The binder, a nanobody, covers a largely helical, acid-rich surface of a YozE SAM-like domain-containing protein from Burkholderiaceae.

Target sequence: MKILLDLGDLDTIADDDEVLSIIRNVVSNSHELESGELLYIASVTAEVVESTSSTKPARSFLTWIKQQAKRDDPVGDLARDVRRDGNAPSGRVSKTGWLGYLRASNASSGAVAAFREAWDEFAAQLE

Starting nanobody: QVQLVESGGGLVQAGGSLRLSCAASGRISSSYAMGWYRQAPGKQRELVAAITGKGYADYGDFVKGRFTISRGNAKNTVYLQMNSLSVEDTAVYYCAAWRRFGSGGSNSGVSYYDYWGQGTQVTVSS

Modelled complex:
Amino acid sequence: MKILLDLGDLDTIADDDEVLSIIRNVVSNSHELESGELLYIASVTAEVVESTSSTKPARSFLTWIKQQAKRDDPVGDLARDVRRDGNAPSGRVSKTGWLGYLRASNASSGAVAAFREAWDEFAAQLE
Amino acid sequence: QVQLVESGGGLVQAGGSLRLSCAASGRISSSYAMGWYRQAPGKQRELVAAITGKGYADYGDFVKGRFTISRGNAKNTVYLQMNSLSVEDTAVYYCAAWRRFGSGGSNSGVSYYDYWGQGTQVTVSS
């Protein structure tokens, strides 16, 4: 059985990645039926069909940095690397959390310098 | 077409200071990062410090607050102030400029830089 859910237009300040993460977490829970049998949802695929997030400030660094991929500078290079990184931190991760991730991933000082610039731009757009 | 020329290297006693300079032969736009890497005999080249066109910097762990990278107003010159030098800092120091940095954690690949210099020797005596 395959089920398609249409949640319509969400009225939220959350960015697309945050919303998708929440939906995956809620749907992936196991549930008990009236019979006492356990329903387990083995896989969930979720995507945004039409995004309006380009008109809202990005609330997570992950979403914001992915929008920088066309820049021809070190921030753009970081953006392209993050787009290819399936392990990049999702949700509202702090500056310190992102720095810890980059250091643990052996990011060069050049990448970390670019990250510091990118973070200040991200933080400024939240104002 | 851009050439990077390092200067300010030399012999210094342990505990001493040096200031390295790197000048580009032409104007480098704010879209370029610049930095310093070093290579000691028998060791891999390692990134010492990097600075973006807007002045955001980071340093290799071994620097431990002893070095400061800065960038001149025209953005075509970068400096490395080196304090509290020890014998382990003896190496050839290279200037580099880039809009792309190396993939995944490696600081050693010259092929990841748009421009790099010929190097200046720093020798720290005990």
């Amino acid at each position: 059985m395959k089920i398609l859910l249409d949640l319509g237009d969400l009225d939220t300040i959350a960015d697309d990645d945050e919303v998708l993460s929440i939906i995956r977490n809620v749907v992936s829970n196991s549930h008990e039926l009236e019979s006492g049998e356990l329903l387990y949802i083995a896989s969930v695929t979720a995507e945004v069909v039409e995004s309006t997030s380009s008109t809202k400030p990005a609330r997570s660094f992950l979403t914001w940095i992915k929008q920088q991929a066309k820049r021809d500078d070190p921030v753009g290079d970081l953006a392209r690397d993050v787009r290819r990184d399936g392990n990049a931190p999702s949700g509202r991760v702090s500056k310190t959390g992102w720095l810890g991730y980059l250091r643990a991933s052996n990011a060069s000082s050049g990448a970390v310098a670019a990250f510091r610039e990118a973070w200040d731009e991200f933080a400024a757009q939240l104002e | 077409q851009v050439q990077l020329v390092e200067s300010g290297g030399g012999l210094v006693q342990a505990g001493g200071s040096l200031r390295l300079s790197c000048a580009a032969s032409g104007r480098i736009s704010s879209s370029y990062a610049m930095g310093w890497y070093r290579q000691a005999p028998g060791k891999q080249r390692e990134l010492v410090a990097a600075i973006t066109g807007k002045g955001y910097a980071d340093y290799g762990d071994f620097v431990k607050g002893r070095f400061t990278i800065s960038r001149g107003n025209a953005k075509n010159t970068v400096y490395l102030q080196m304090n509290s030098l020890s014998v382990e800092d003896t190496a050839v120091y290279y200037c580099a400029a880039w809009r792309r940095f190396g993939s995944g954690g490696s600081n050693s690949g010259v092929s990841y830089y748009d421009y790099w210099g010929q190097g200046t020797q720093v020798t720290v005596s005990s």

All structures and changes in binding here are computed, not measured. Numbering runs sequentially along each chain, without an antibody scheme. Each step mutates the parent sequence, meaning the best design so far.

Binder K54 forms a salt bridge with target E121, packs against E117 and lies near R71. Binder R99 pairs with target D72, while binder G104 has no steady contact. Does K54Y+R99S+G104L raise, lower or preserve binding?

Prediction: It lowers it sharply, and no reliable pose emerges. Removing two positive charges that face an acidic surface is a plausible cause.

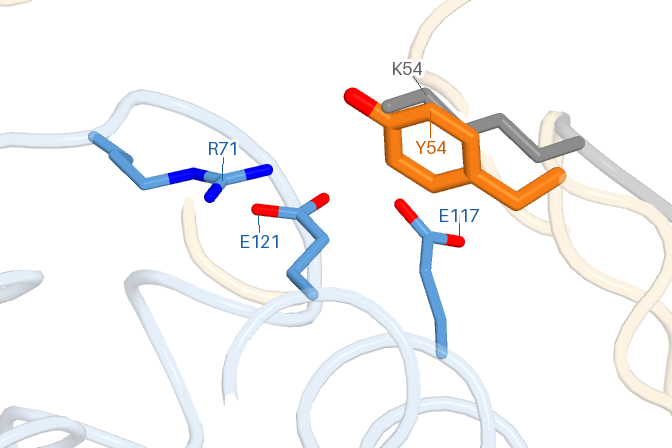
K54Y overlaid on the parent pose near target R71, E117 and E121, with the old side chain gray, the new one orange and target residues blue. In every panel, a dashed line is a polar contact in that particular model; the discussion ignores those that don't recur across predictions.

Binder D58 forms salt bridges with target R103 and R116, hydrogen-bonds to S109 and touches V112 and A113. Does K54R+D58L+R99T, which also changes the partners of target E121 and D72, bind better or worse than the parent sequence?

Prediction: Far worse, with no dependable placement. Position 54 keeps its charge, so the salt bridges removed at 58 and 99 are the likelier culprits.

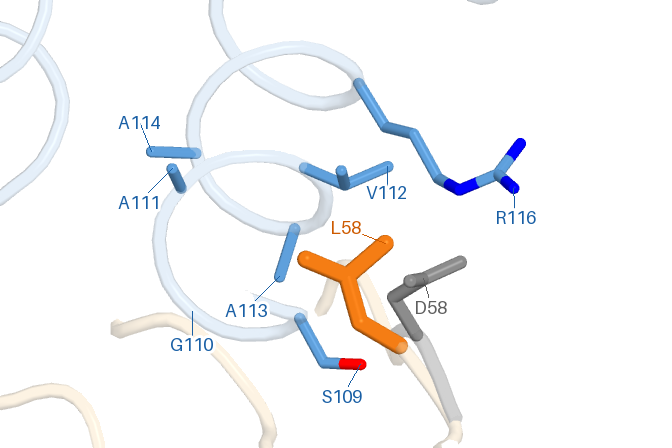
D58L overlaid on the parent pose near target S109, V112 and R116.

How would R99S+N107F change engagement, given that binder R99 pairs with target D72 and binder N107 is outside the main contacts?

Prediction: It greatly weakens engagement, leaving the pose uncertain. Every variant so far removes R99, suggesting that it matters in the starting design, though none isolates it.

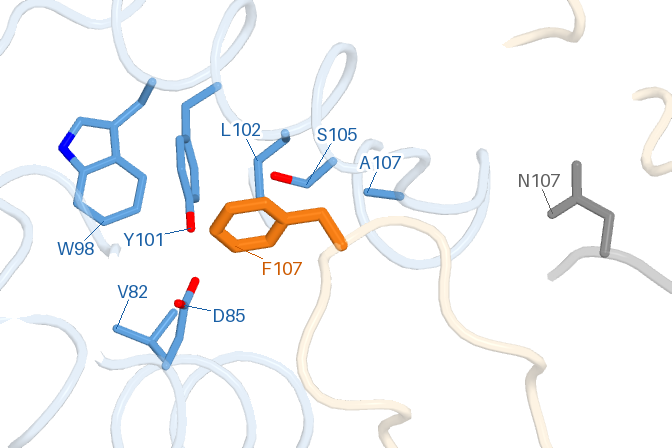
N107F overlaid on the parent pose near target V82, Y101 and L102.

Binder A33 grazes target P74, and binder S106 grazes target N106 and S108. Is A33I+S106G deleterious to binding?

Prediction: No, it is advantageous, and both mutations join the parent sequence. I33 rests against target P74 and G110, while G106 brushes target D81. The pose shifts, and binder R99 stops packing against target D72. Isoleucine may fill a gap and glycine may free the CDR3 loop, but their effects cannot be separated.

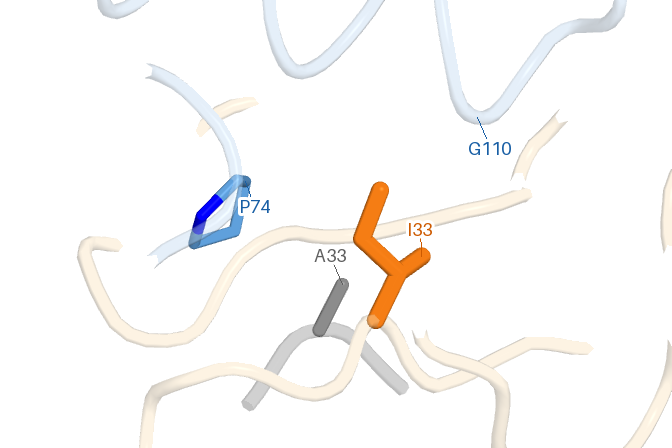
A33I beside target P74 and G110.

Binder D58 bonds with target R103, S109 and R116, while binder N107 skims target D85, Y101, A107 and A111. Does D58Y+N107Y raise, lower or preserve binding?

Prediction: It lowers it greatly, and the nanobody cannot be placed reliably. A bulky, neutral tyrosine probably cannot stand in for an aspartate paired with arginines, although N107Y may contribute.

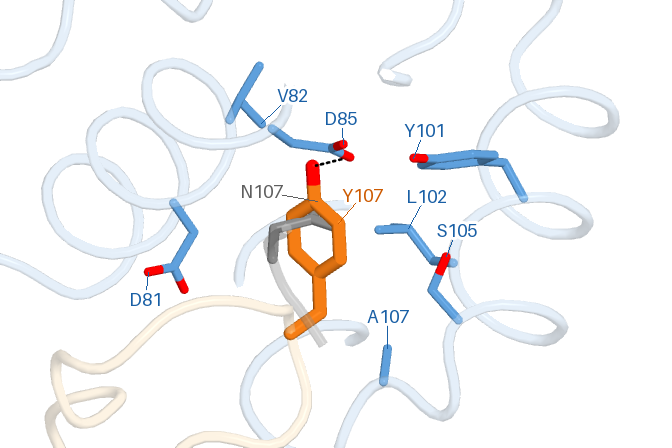
N107Y near target D81, D85 and Y101.

Binder D58 holds those same salt bridges, binder Y59 only brushes target S109, and binder W98 has no steady contact. Does D58L+Y59L+W98Q bind better or worse?

Prediction: Much worse, with no trustworthy pose. Losing the aspartate is again a likely reason, though replacing two aromatic residues could also disturb the nanobody's own structure.

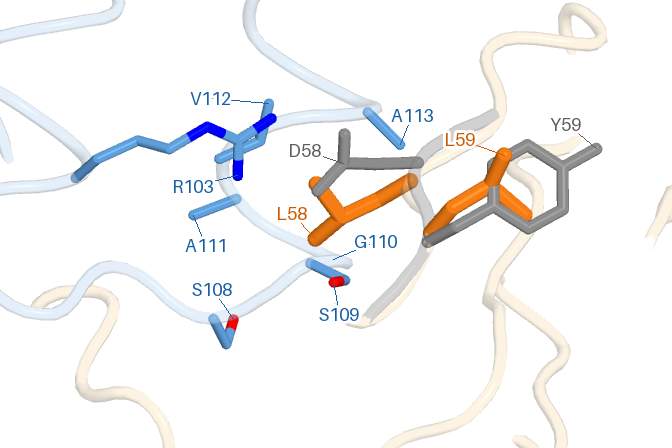
D58L+Y59L overlaid on the parent pose near target R103, S109 and V112.

Binder R99 lightly touches target D72 and D77, binder S103 grazes target D81, and binder N107 skims the patch around target Y101. How would R99L+S103G+N107I change engagement?

Prediction: It weakens engagement. I107 packs against target D81, V82, Y101, L102 and A107, and binder S31 gains a hydrogen bond to the backbone of target D72. However, L99 only grazes target D77, and G103 has no steady contact. The added packing may not repay the loss of polar groups near these acids.

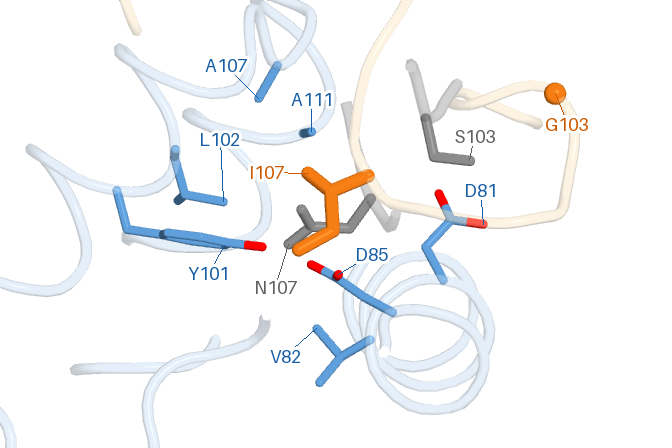
N107I+S103G near target D81, V82, Y101 and L102.

Binder Y56, in CDR2, lies against target R116, E117 and D120 and hydrogen-bonds to D120. Is Y56R deleterious to binding?

Prediction: Yes, severely, and no reliable pose remains. This single mutation suggests that a positive charge, even near two acids, cannot replace the fit of tyrosine's flat ring and hydroxyl.

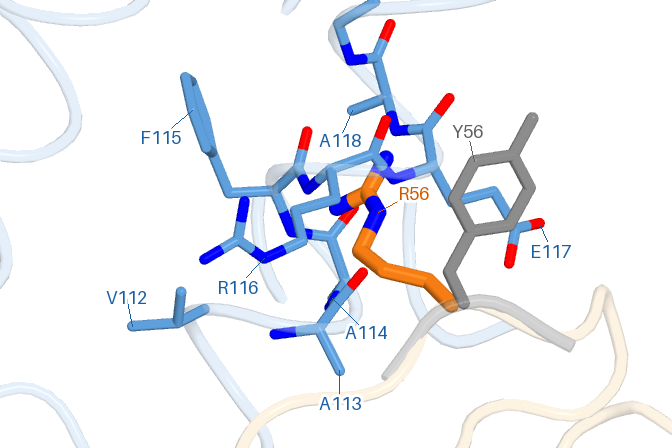
Y56R overlaid on the parent pose near target R116 and E117.

Binder Y56 sits on that same target helix, while binder S108 brushes target N106 and A107. Does Y56H+S108H raise, lower or preserve binding?

Prediction: It lowers it sharply. Yet H56 keeps tyrosine's contacts, and H108 hydrogen-bonds to target D81 and D85, packs against D81 and A107, and forms a backbone bond with target S108. The contacts do not explain this result.

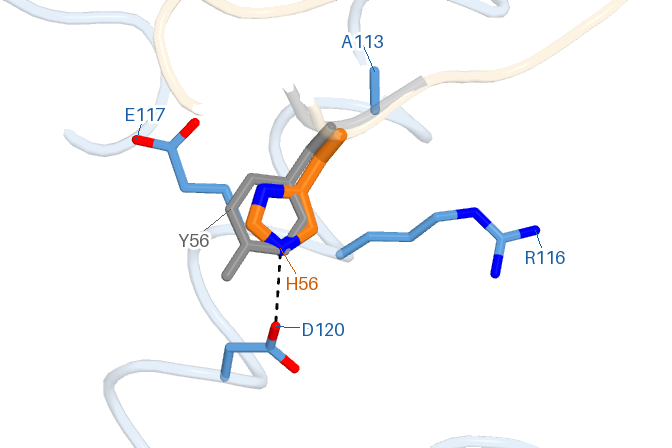
Y56H beside target R116, E117 and D120.

In the binder's CDR3, N107 still skims the patch around target Y101, and binder V110 and S111 have no steady contacts. Does N107F+V110D+S111D bind better or worse?

Prediction: Better, and all three mutations are carried forward. F107 packs against target D81, V82, D85, Y101, L102 and A107. Binder D111 hydrogen-bonds to target S108, while binder D110 has no steady partner. Either new interaction could help, but this step cannot assign the credit.

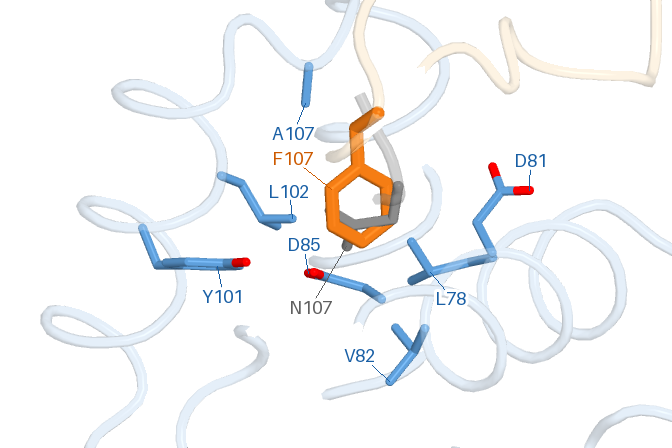
N107F among target D81, V82, Y101 and L102.

Binder S31 rests on target D73, binder G102 grazes target D81, and binder D111 hydrogen-bonds to target S108. How would S31F+G102K+D111T change engagement?

Prediction: It weakens engagement. F31 covers target D72 and D73, but K102 and T111 find no steady partners. Binder F107 and S108 gain contacts with target S108 and N106, respectively, while binder F101 loses its backbone hydrogen bond to target D77. Losing that bond and the one from D111 may outweigh the gains.

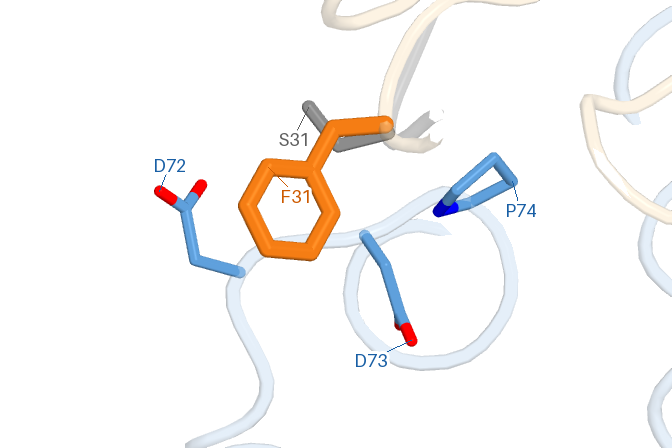
S31F beside target D72, D73 and P74.

Binder T52 packs against target A113 and hydrogen-bonds to target E117. Is T52V deleterious to binding?

Prediction: Yes, strongly. Valine touches target P74 and A113 but cannot make the hydrogen bond, and binder K54 loses its contacts, including the salt bridge to target E121. Since valine is about threonine's size, the hydroxyl probably helps hold this part of CDR2 in place.

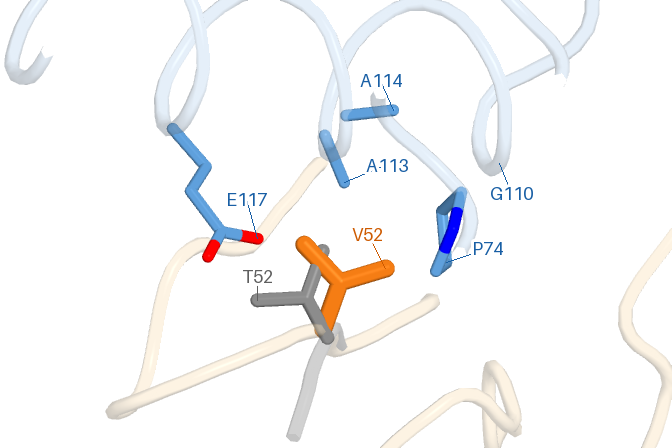
T52V near target P74, A113 and E117.

Binder F107 lies against target D81, V82, D85, Y101, L102 and A107. Does F107N raise, lower or preserve binding?

Prediction: It raises it, so asparagine returns to the parent sequence. N107 now hydrogen-bonds to target D81 and R84, the backbone of binder G102 bonds to target S108, and binder T52 reaches target P74. Some contacts go, including binder S31 with target D73 and binder R99's salt bridge with target D72. Polar bonding appears to suit this version of the loop better than aromatic packing. The earlier predicted gain therefore survives with V110D+S111D alone.

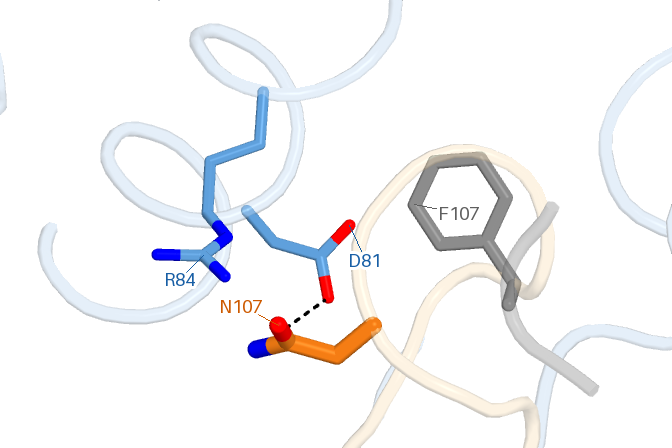
F107N near target D81 and R84, with the earlier binder overlaid on the new pose.

Binder S30 grazes target P74, and binder T52 contacts target P74, A113 and E117. Binder F101 nestles among target P74, D77, L78, G110, A111 and A114. Does S30D+T52F+F101Y bind better or worse?

Prediction: Far worse, without a dependable pose. T52F removes the hydroxyl and adds bulk, while F101Y brings a hydroxyl into a mostly nonpolar site. Either could be responsible, and S30D adds an acid near an acidic surface.

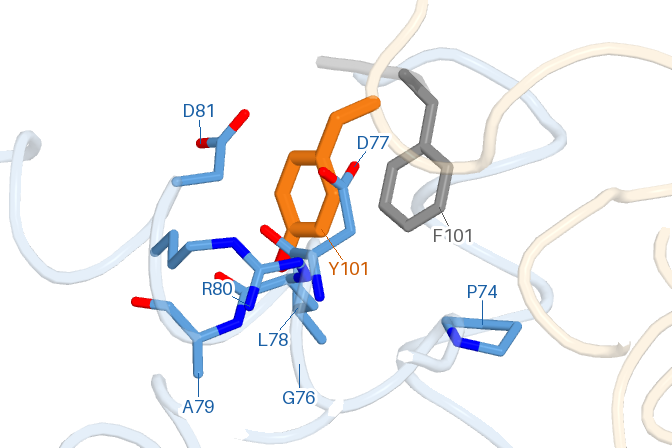
F101Y overlaid on the parent pose near target P74, D77 and L78.

Binder D58 now pairs with target R103, hydrogen-bonds to S109 and touches V112, while binder F101 sits between two target helices. How would D58Y+F101Y change engagement?

Prediction: It greatly weakens engagement, and the pose is unresolved. A lost salt bridge and crowding around position 101 are both plausible, but neither mutation is tested alone.

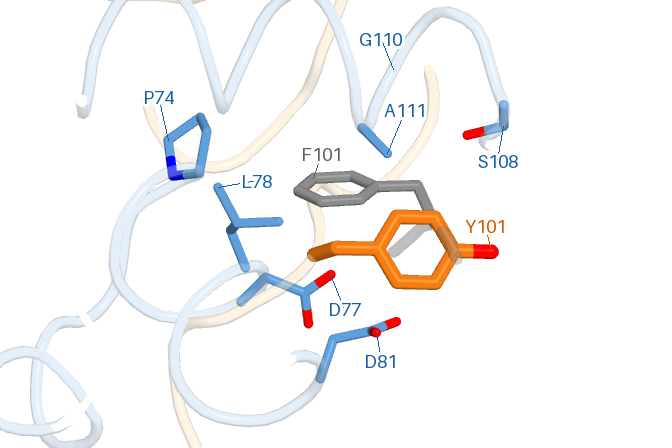
F101Y overlaid on the parent pose near target L78, G110 and A111.

The best design overall carries A33I+S106G+V110D+S111D and is predicted to bind far better than the start, with a confidently modelled interface.

Final sequence: QVQLVESGGGLVQAGGSLRLSCAASGRISSSYIMGWYRQAPGKQRELVAAITGKGYADYGDFVKGRFTISRGNAKNTVYLQMNSLSVEDTAVYYCAAWRRFGSGGGNSGDDYYDYWGQGTQVTVSS

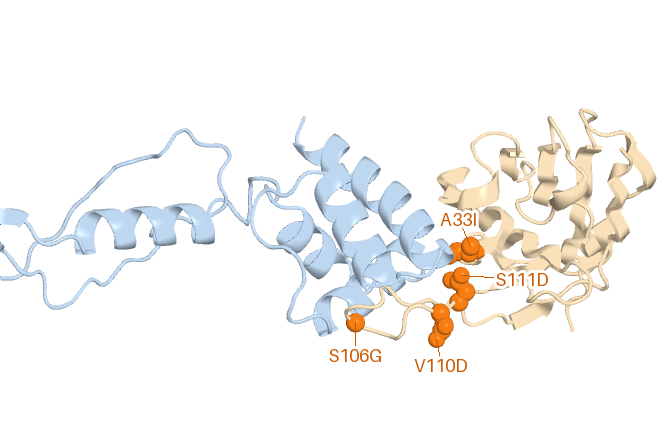
The final complex, with the target pale blue, the binder pale orange and side chains that differ from the start as orange spheres.

What does this target want from a binder?

In CDR2, the predictions favor threonine at 52, bonding to target E117, and tyrosine at 56, lying along target R116, E117 and D120. Single mutations support both. With less direct evidence, they favor lysine at 54 for target E121 and aspartate at 58 for target R103 and S109.

Around target P74 and G110, the favored side chains are nonpolar: isoleucine at 33, which arrives together with glycine at 106, and phenylalanine at 101. Further along CDR3, the predictions prefer asparagine at 107 for target D81 and R84, and the aspartate pair at 110 and 111 near target S108.

They argue against removing the hydroxyl at 52, putting arginine at 56 and, less certainly, neutralizing 58 or placing tyrosine at 101. Extra bulk and added contacts do not by themselves improve predicted binding, especially when they cost a well-placed polar bond.